User: Here are the two sequences, numbered sequentially along each chain.
Target, a RING-type E3 ubiquitin transferase from Asteraceae, possibly just one domain of it: MVKGVQSGTVQAEQLKQDGNLYFKKNRLGAAIDAYTEAITLSPNVSVYWTNRAVCYRKRKYCKPNPFLLSIYS
Starting binder, an antibody Fv: VH: EVQLVESGGGLVQPDGSLRLSCAVSGYDDDDSLIINWIRQTPGKGLEWVASVEEVRGAFYNPSVKGRITISRDGSKNTFYLQMNSLRAEDTAVYYCAKGGTGARLRAFDVWGQGTLVTVSS VL: DIQLTQSPSSLSASVGDRVTITCRASKSLRISTVNFLNWYQQKPGRAPKLLIYAASNLQSGVPSRFSGSGSGTDFTLTISSLQPEDFATYYCQQGYNYPRTFGQGTKVEIK

Modelled complex:
């Protein structure tokens, strides 16, 4: 039995699904990595870019900012 | 920075078993962690043994099929390589290595120092 | 399985020389515009160290005298001006599919 080699577009879509799972788990670095690899395999799929951008924005809000911490303390 | 330290190597008899450990530190728990085992002998050079990816699970070299299991301690950042039915050809230095994701495109970007496994009667 | 064949198996060179090592894959390593071919340096008694990923990208902390090129099945690692610390064995590795595979290595020795 011969198993086919998955195309770059199929692999990219699987990586987007991995990224979505990481995003739901709030593993934003891992989500960014998965979307970045999806972009590498299929750079013309806009949702890979926009999903990654959402991760960058959420990571900025969710991680402590030392300057903001010093202001509030 | 990410660091990996292997342990558990040693002398073992043919058909015996051994569990190798890879202790991982210095990574952001926000990031994905892909751990690989690569072994090296003078005769065969570098040979990939197994990988574990958080979402997709474990992958094994056909050369070790059915004899090797890679796993992770669920509460710790320690990964294991369980090796069973050991043979002389399993004698090697065993490395654990972090898989590159995203832009590093399935490279092995951080390596441990290696642990020697010797299979002899 | 994808076989990687390096050439030469060994070479002797002097400090300052331009060194070129090739890696040929048994099938194309390219998906889209990306080539899944990586290069490592290994010194005796030490673990391999990543030099180049995805054919041409320099890993952080690696000197700029190292460069990678090629596409598809044919890849090249170049050291533009060999330094004393560059005497080592160099390996290529494919990340295209499982099992991951390595070339047999190229030993670079002092002349």
């Amino acid at each position: 039995m011969v198993k086919g080699v998955q195309s770059g577009t199929v692999q990219a879509e699987q990586l987007k699904q991995d990224g979505n799972l990481y995003f739901k788990k709030n593993r934003l670095g891992a989500a960014i990595d998965a979307y970045t690899e999806a972009i590498t395999l299929s750079p013309n799929v806009s949702v890979y870019w926009t999903n990654r951008a959402v991760c960058y924005r959420k990571r900025k809000y969710c991680k402590p900012n030392p300057f903001l911490l010093s202001i509030y303390s | 920075e990410v660091q990996l330290v292997e342990s558990g190597g040693g002398l073992v008899q043919p058909d015996g078993s051994l569990r190798l450990s890879c202790a991982v530190s210095g990574y952001d728990d926000d990031d994905s962690l892909i751990i690989n085992w690569i072994r090296q002998t003078p005769g065969k050079g570098l040979e990939w043994v197994a990988s574990v990816e958080e979402v997709r699970g474990a992958f094994y070299n056909p050369s070790v099929k059915g004899r090797i299991t890679i796993s992770r301690d669920g509460s710790k950042n320690t990964f294991y390589l369980q090796m069973n039915s050991l043979r002389a050809e399993d004698t090697a230095v065993y490395y654990c290595a972090k898989g590159g994701t995203g832009a590093r495109l399935r490279a092995f970007d951080v390596w441990g120092q290696g642990t020697l496994v010797t299979v002899s009667s | 399985d994808i076989q990687l064949t390096q050439s030469p198996s060994s070479l002797s060179a002097s400090v300052g020389d331009r060194v070129t090592i090739t890696c040929r894959a048994s099938k194309s390593l390219r998906i889209s515009t990306v080539n899944f071919l990586n290069w490592y340096q290994q010194k005796p008694g030490r673990a391999p160290k990543l030099l180049i990923y995805a054919a041409s990208n320099l890993q952080s902390g690696v000197p700029s005298r190292f460069s990678g090129s090629g596409s598809g099945t044919d890849f090249t690692l170049t050291i533009s001006s060999l330094q004393p610390e560059d005497f080592a064995t160099y390996y290529c590795q494919q990340g295209y599919n499982y099992p991951r595979t390595f070339g047999q290595g190229t030993k670079v020795e002092i002349k």
Where does the binder sit?

Model: Mostly on target helices, with a few loop residues. In the starting model, heavy-chain Asp30 hydrogen-bonds to the backbone of target Leu28 and Gly29, Glu54 pairs with target Arg27, Arg56 with target Asp18, and Arg106 with target Glu37. The light chain mainly packs around target Thr40 and Leu41. All structures and binding changes here are computed by a model that scores predicted interfaces; nothing is measured.

User: Is the variant with heavy-chain Asp31 to Ile (CDR-H1) and Glu54 to Asp (CDR-H2) a stronger binder?

Model: No, it's predicted to bind about as well, so the baseline stays. Residue 31 keeps its backbone hydrogen bond to target Arg27, which doesn't depend on the side chain. Asp54 still packs on target Tyr22 and pairs with Arg27, probably because it keeps the negative charge.

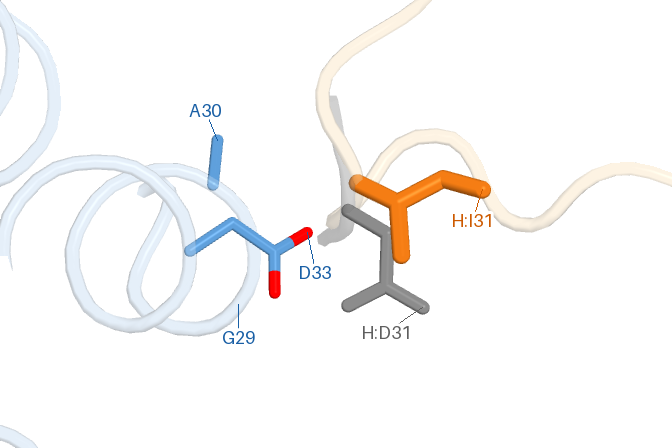
Heavy-chain Asp31 to Ile, old side chain gray, new one orange, near target Gly29, Ala30 and Asp33 in blue. The close-ups each come from a single predicted structure, whose polar contacts are dashed; the text counts only contacts that most of the models share.

User: Would heavy-chain Glu53 to Ser, in CDR-H2, bind the target less well than the baseline?

Model: No, the prediction is that it binds better, and Ser53 joins the baseline. Glu53 had no steady contact, and Ser53 only brushes target Tyr22. The visible gain is next door: Glu54 now packs on and pairs with target Lys25, though it leaves Tyr22. Perhaps the smaller, uncharged Ser53 lets Glu54 settle there.

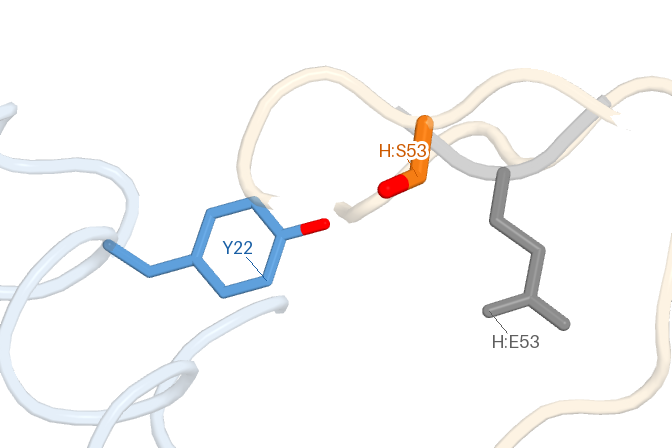
Heavy-chain Glu53 to Ser, near target Tyr22.

User: Is heavy-chain Arg56 to His, also in CDR-H2, an improvement over the baseline?

Model: No, it's a predicted step backward and is dropped. Arg56 packs on target Gln14 and Asp18 and forms a salt bridge with Asp18. His56 keeps that packing and adds target Met1, but has only a hydrogen bond to Asp18. The likely cost is charge, since His is mostly neutral.

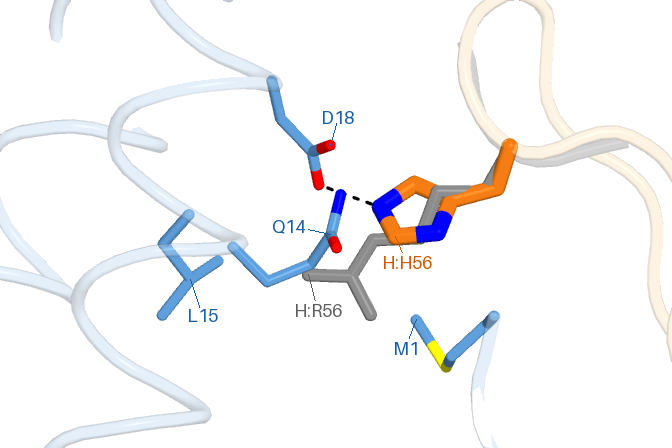
Heavy-chain Arg56 to His, near target Met1, Gln14, Leu15 and Asp18.

User: If we introduce heavy-chain Ser32 to Lys (CDR-H1) and Val55 to His (CDR-H2), should we expect improvement?

Model: No, expect a large decline; the baseline stands. Ser32 packs on target Tyr22 and Ala30, and Val55 on target Asp18, Leu21 and Tyr22. The model can't place either replacement reliably, so the contacts don't explain how the harm arises or which mutation causes it.

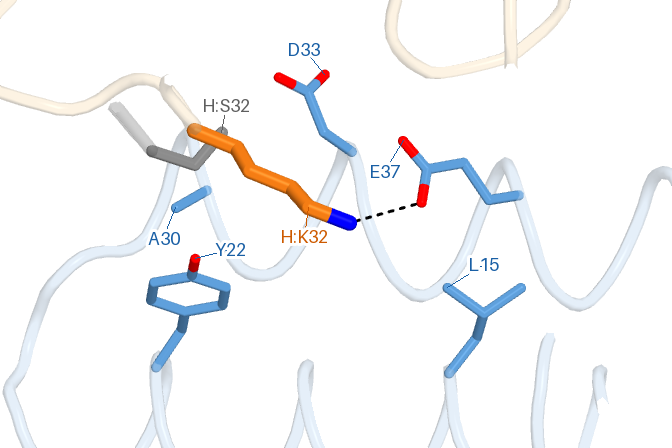
Heavy-chain Ser32 to Lys, near target Leu15, Tyr22, Ala30, Asp33 and Glu37.

User: Is the variant with heavy-chain Leu105 to Met (CDR-H3) and light-chain Phe36 to Met (CDR-L1) a stronger binder?

Model: No, it's predicted to be weaker, and neither mutation is kept. Heavy-chain Met105 holds on to target Glu37 and Thr40 and adds Leu41, but light-chain Met36 makes only slight contact with Leu41, where Phe36 packed. Heavy-chain Arg106 also loses its salt bridge with Glu37. The lost charge pairing may matter most, but the two mutations can't be separated.

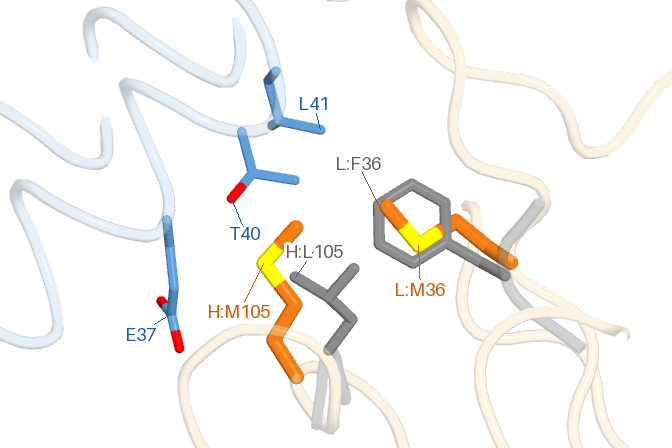
Heavy-chain Leu105 to Met and light-chain Phe36 to Met, near target Glu37, Thr40 and Leu41.

User: Would heavy-chain Arg56 to Asn with light-chain Tyr96 to Ser (CDR-L3) bind less well than the baseline?

Model: Yes, less well by prediction, so the baseline is unchanged. Asn56 hydrogen-bonds to target Gln14 and Asp18 but gives up Arg56's packing and salt bridge. Light-chain Ser96 gains a backbone hydrogen bond to target Gln11, which Tyr96 merely grazed. Losing the positive charge at 56 is a plausible cause, as with His56, though this pair doesn't isolate it.

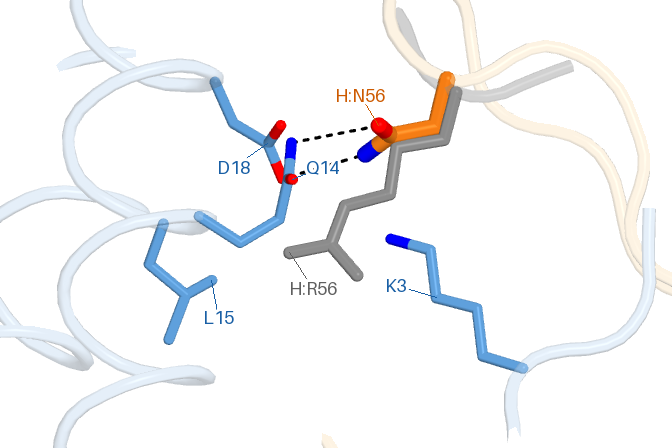
Heavy-chain Arg56 to Asn, near target Lys3, Gln14, Leu15 and Asp18.

User: Is heavy-chain Ala58 to Pro (CDR-H2) with Leu105 to Arg (CDR-H3) an improvement over the baseline?

Model: Yes, a predicted improvement, and both mutations are carried forward. Position 58 has no steady contact before or after. Leu105 packed on target Glu37 and Thr40; Arg105 keeps Glu37, adds Ala34 and forms a salt bridge with Asp33. A positive charge plausibly suits this acidic patch, though Pro58's share is unknown.

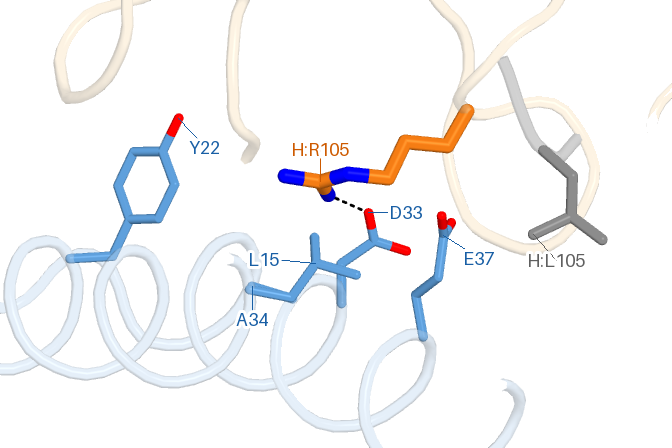
Heavy-chain Leu105 to Arg, the old binder laid onto the new pose, near target Leu15, Tyr22, Asp33, Ala34 and Glu37.

User: If we introduce heavy-chain Asp31 to Met and Ser53 to Tyr, should we expect the binder to improve?

Model: No, expect a decline; the baseline remains. Met31 keeps the backbone hydrogen bond to target Arg27, while Tyr53 loses even Ser53's light touch on Tyr22. Glu54 trades packing on Lys25 for Tyr22. Gains and losses look balanced, so the contacts don't clearly explain the result.

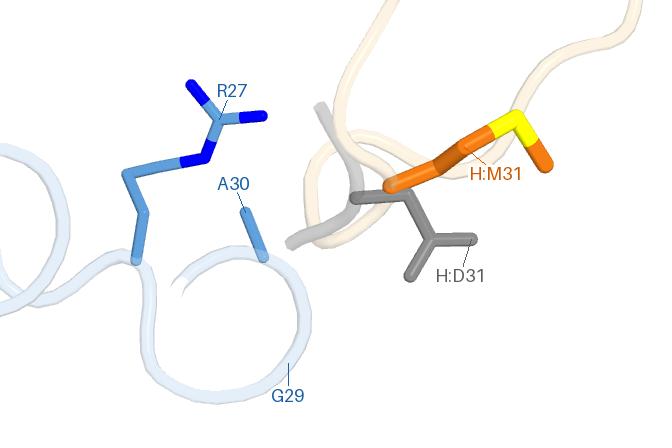
Heavy-chain Asp31 to Met, near target Arg27, Gly29 and Ala30.

User: Is the variant with heavy-chain Ser32 to Arg (CDR-H1) and Gly102 to Lys (CDR-H3) a stronger binder?

Model: Yes, predicted stronger, and both mutations enter the baseline. Ser32 packed only on target Tyr22. Arg32 also reaches Ala30, Asp33 and Ala34, and forms salt bridges with Asp33 and Glu37. Residue 102 keeps its backbone hydrogen bond to Asp33. Arg32's length and charge probably help, but Lys102 was not tested apart from it.

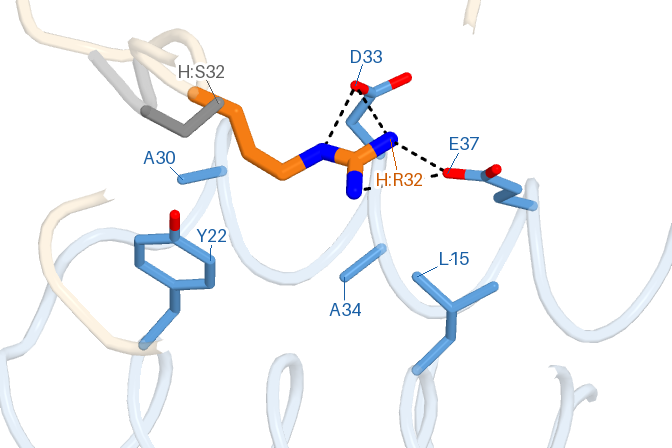
Heavy-chain Ser32 to Arg, near target Leu15, Tyr22, Ala30, Asp33, Ala34 and Glu37.

User: Would heavy-chain Arg32 to Leu with Glu54 to Tyr bind less well than the baseline?

Model: Yes, less well by prediction, and both are dropped. Leu32 still packs on target Tyr22, Ala30 and Asp33 but can't form Arg32's salt bridges. Tyr54 packs on Arg27 and loses Glu54's salt bridges with Lys25 and Arg27. Both changes remove charge pairing, the likely shared problem.

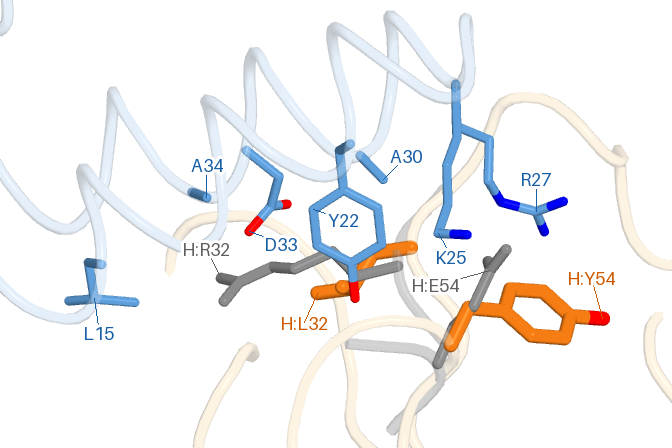
Heavy-chain Arg32 to Leu and Glu54 to Tyr, near target Leu15, Tyr22, Lys25, Arg27, Ala30, Asp33 and Ala34.

User: Is heavy-chain Val55 to Pro with light-chain Phe36 to Pro an improvement over the baseline?

Model: No, it's a large predicted step backward, and the baseline holds. Heavy-chain Pro55 keeps target Asp18, Leu21 and Tyr22 but loses Lys25. Light-chain Pro36 loses Leu41, and its neighbor Ile31 loses Gly8. Lost nonpolar packing may contribute, but the blame can't be divided.

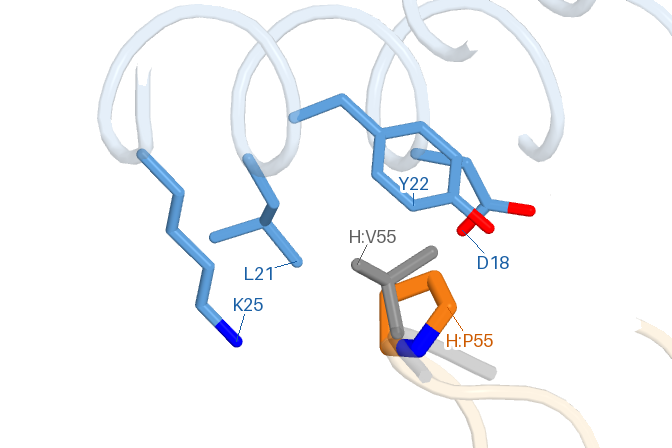
Heavy-chain Val55 to Pro, near target Asp18, Leu21, Tyr22 and Lys25.

User: If we introduce heavy-chain Arg105 to Lys and light-chain Tyr96 to Arg, should we expect improvement?

Model: No, expect no meaningful change; the baseline stays. Lys105 still packs on target Glu37 but loses Thr36 and the salt bridge with Asp33. Light-chain Arg96 keeps the backbone hydrogen bond to Gln11, and its side chain adds one to the backbone of Gln6. That gain may offset the loss.

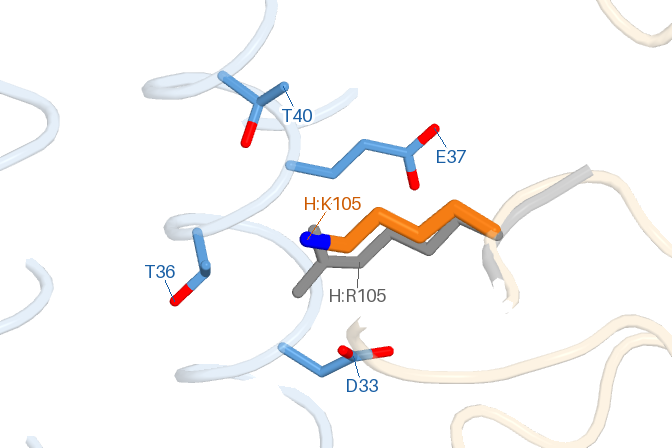
Heavy-chain Arg105 to Lys, near target Asp33, Thr36, Glu37 and Thr40.

User: Is the variant with heavy-chain Asp30 to Leu (CDR-H1) and Arg56 to Lys (CDR-H2) a stronger binder?

Model: No, it's predicted to be far weaker, so neither is kept. Asp30 hydrogen-bonds to target Gly29 and Ala30 and pairs with Arg59; Leu30 has no steady contact. Lys56 retains the salt bridge with Asp18. The binding pose shifts, and Arg32 leaves Tyr22. Leu30's lack of charge is a likely factor, but this pair can't settle it.

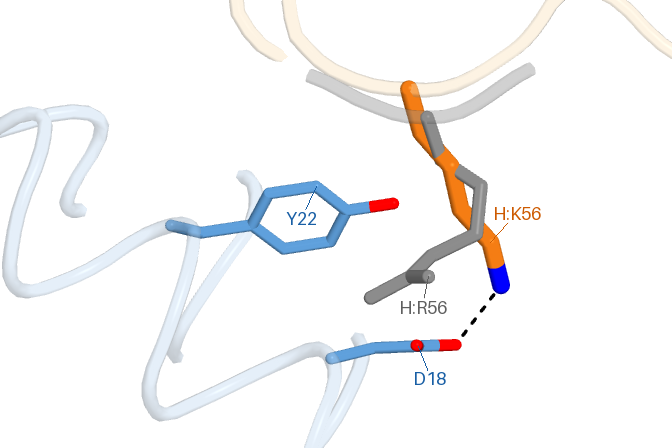
Heavy-chain Arg56 to Lys, the old binder laid onto the new pose, near target Asp18 and Tyr22.

User: Would heavy-chain Arg32 to Tyr with Lys102 to Ile bind less well than the baseline?

Model: Yes, far less well by prediction; the baseline is unchanged. Tyr32 keeps Arg32's packing and gains a hydrogen bond to target Asp18, but loses the salt bridges with Asp33 and Glu37. Ile102 packs on Glu37 and gives up the backbone hydrogen bond to Asp33. Arg105 loses its Asp33 salt bridge too. Less positive charge facing these acids is the probable trouble.

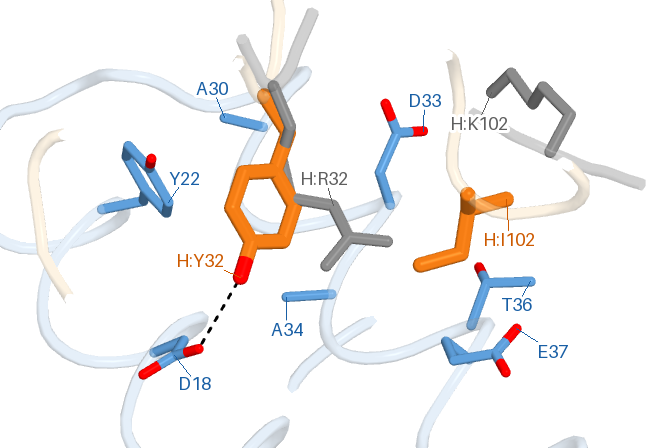
Heavy-chain Arg32 to Tyr and Lys102 to Ile, near target Asp18, Tyr22, Ala30, Asp33, Ala34, Thr36 and Glu37.

User: Is heavy-chain Ser53 to Thr with light-chain Phe36 to Ser an improvement over the baseline?

Model: No, a predicted step backward, and neither is adopted. Thr53 touches target Tyr22 as lightly as Ser53 did, but Glu54 loses Lys25. Light-chain Ser36 drops Phe36's packing on Leu41, perhaps because it is small and polar. Either mutation could be responsible.

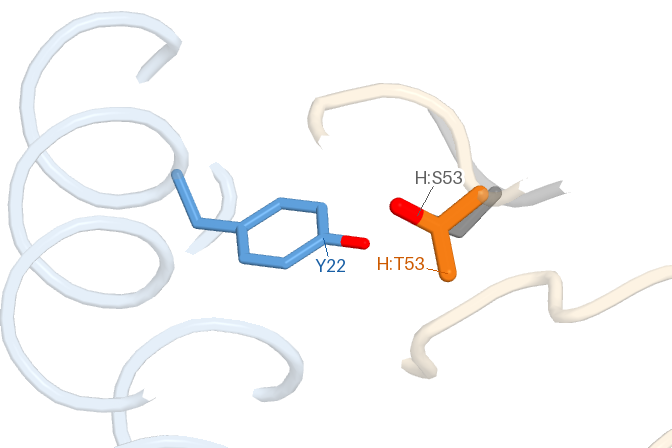
Heavy-chain Ser53 to Thr, near target Tyr22.

User: If we introduce heavy-chain Asp30 to Leu alone, should we expect the binder to improve?

Model: No, expect a large decline, and the baseline stays. Leu30 again loses the hydrogen bonds to Gly29 and Ala30 and the salt bridge with Arg59. Asp31 gains a salt bridge with Arg27, without rescuing the prediction. This step shows that Asp30 to Leu is enough to do serious predicted harm, probably because Leu can't replace a charged, polar side chain.

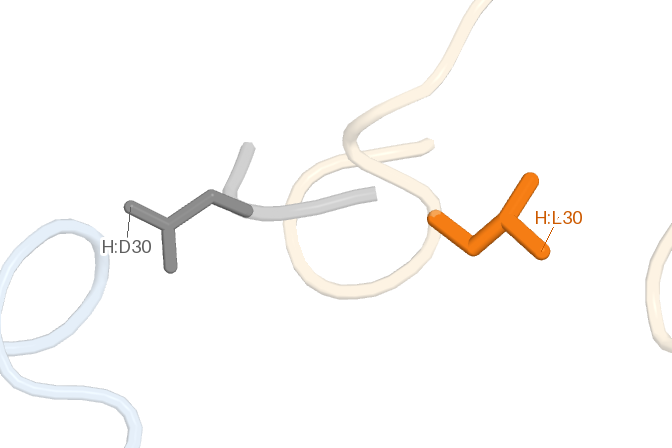
Heavy-chain Asp30 to Leu, the old binder laid onto the new pose, with no target residue close enough to be drawn.

User: Which design comes out best, and what does this target want from a binder?

Model: The best is the baseline carrying heavy-chain Ser32 to Arg, Glu53 to Ser, Ala58 to Pro, Gly102 to Lys and Leu105 to Arg. It is predicted to bind far better than the start, with moderate confidence in its interface.
Final binder: VH: EVQLVESGGGLVQPDGSLRLSCAVSGYDDDDRLIINWIRQTPGKGLEWVASVSEVRGPFYNPSVKGRITISRDGSKNTFYLQMNSLRAEDTAVYYCAKGGTKARRRAFDVWGQGTLVTVSS VL: DIQLTQSPSSLSASVGDRVTITCRASKSLRISTVNFLNWYQQKPGRAPKLLIYAASNLQSGVPSRFSGSGSGTDFTLTISSLQPEDFATYYCQQGYNYPRTFGQGTKVEIK

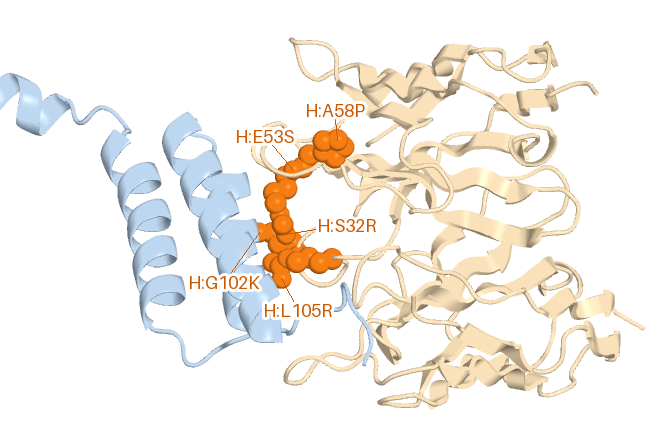
The whole final complex, target pale blue and binder pale orange, with side chains that differ from the start as orange spheres.

The predictions favor matching charges. Facing target Asp33 and Glu37, they favor Arg at heavy-chain 32 and a positive side chain at 105, where Lys did about as well as Arg alongside a light-chain change. Leu or Tyr at 32 came with losses, and so did Lys in an earlier background, always with a partner mutation. Arg106 also pairs with Glu37 but was never varied.

Keep Arg56 against target Asp18: His alone was worse. Keep Asp30, the clearest single requirement, for target Gly29, Ala30 and Arg59. At 54, an acid suits target Lys25 and Arg27; Asp was tolerated there in the starting background.

Val55 packs in the middle of the site, and His or Pro there accompanied large declines. Ser53 beat Glu53, while Tyr and Thr came with declines. On the light chain, keeping Phe36 against target Leu41 looks prudent, though its replacements were never tested alone. Above all, avoid trading a paired charge for a neutral side chain, even one that still packs well.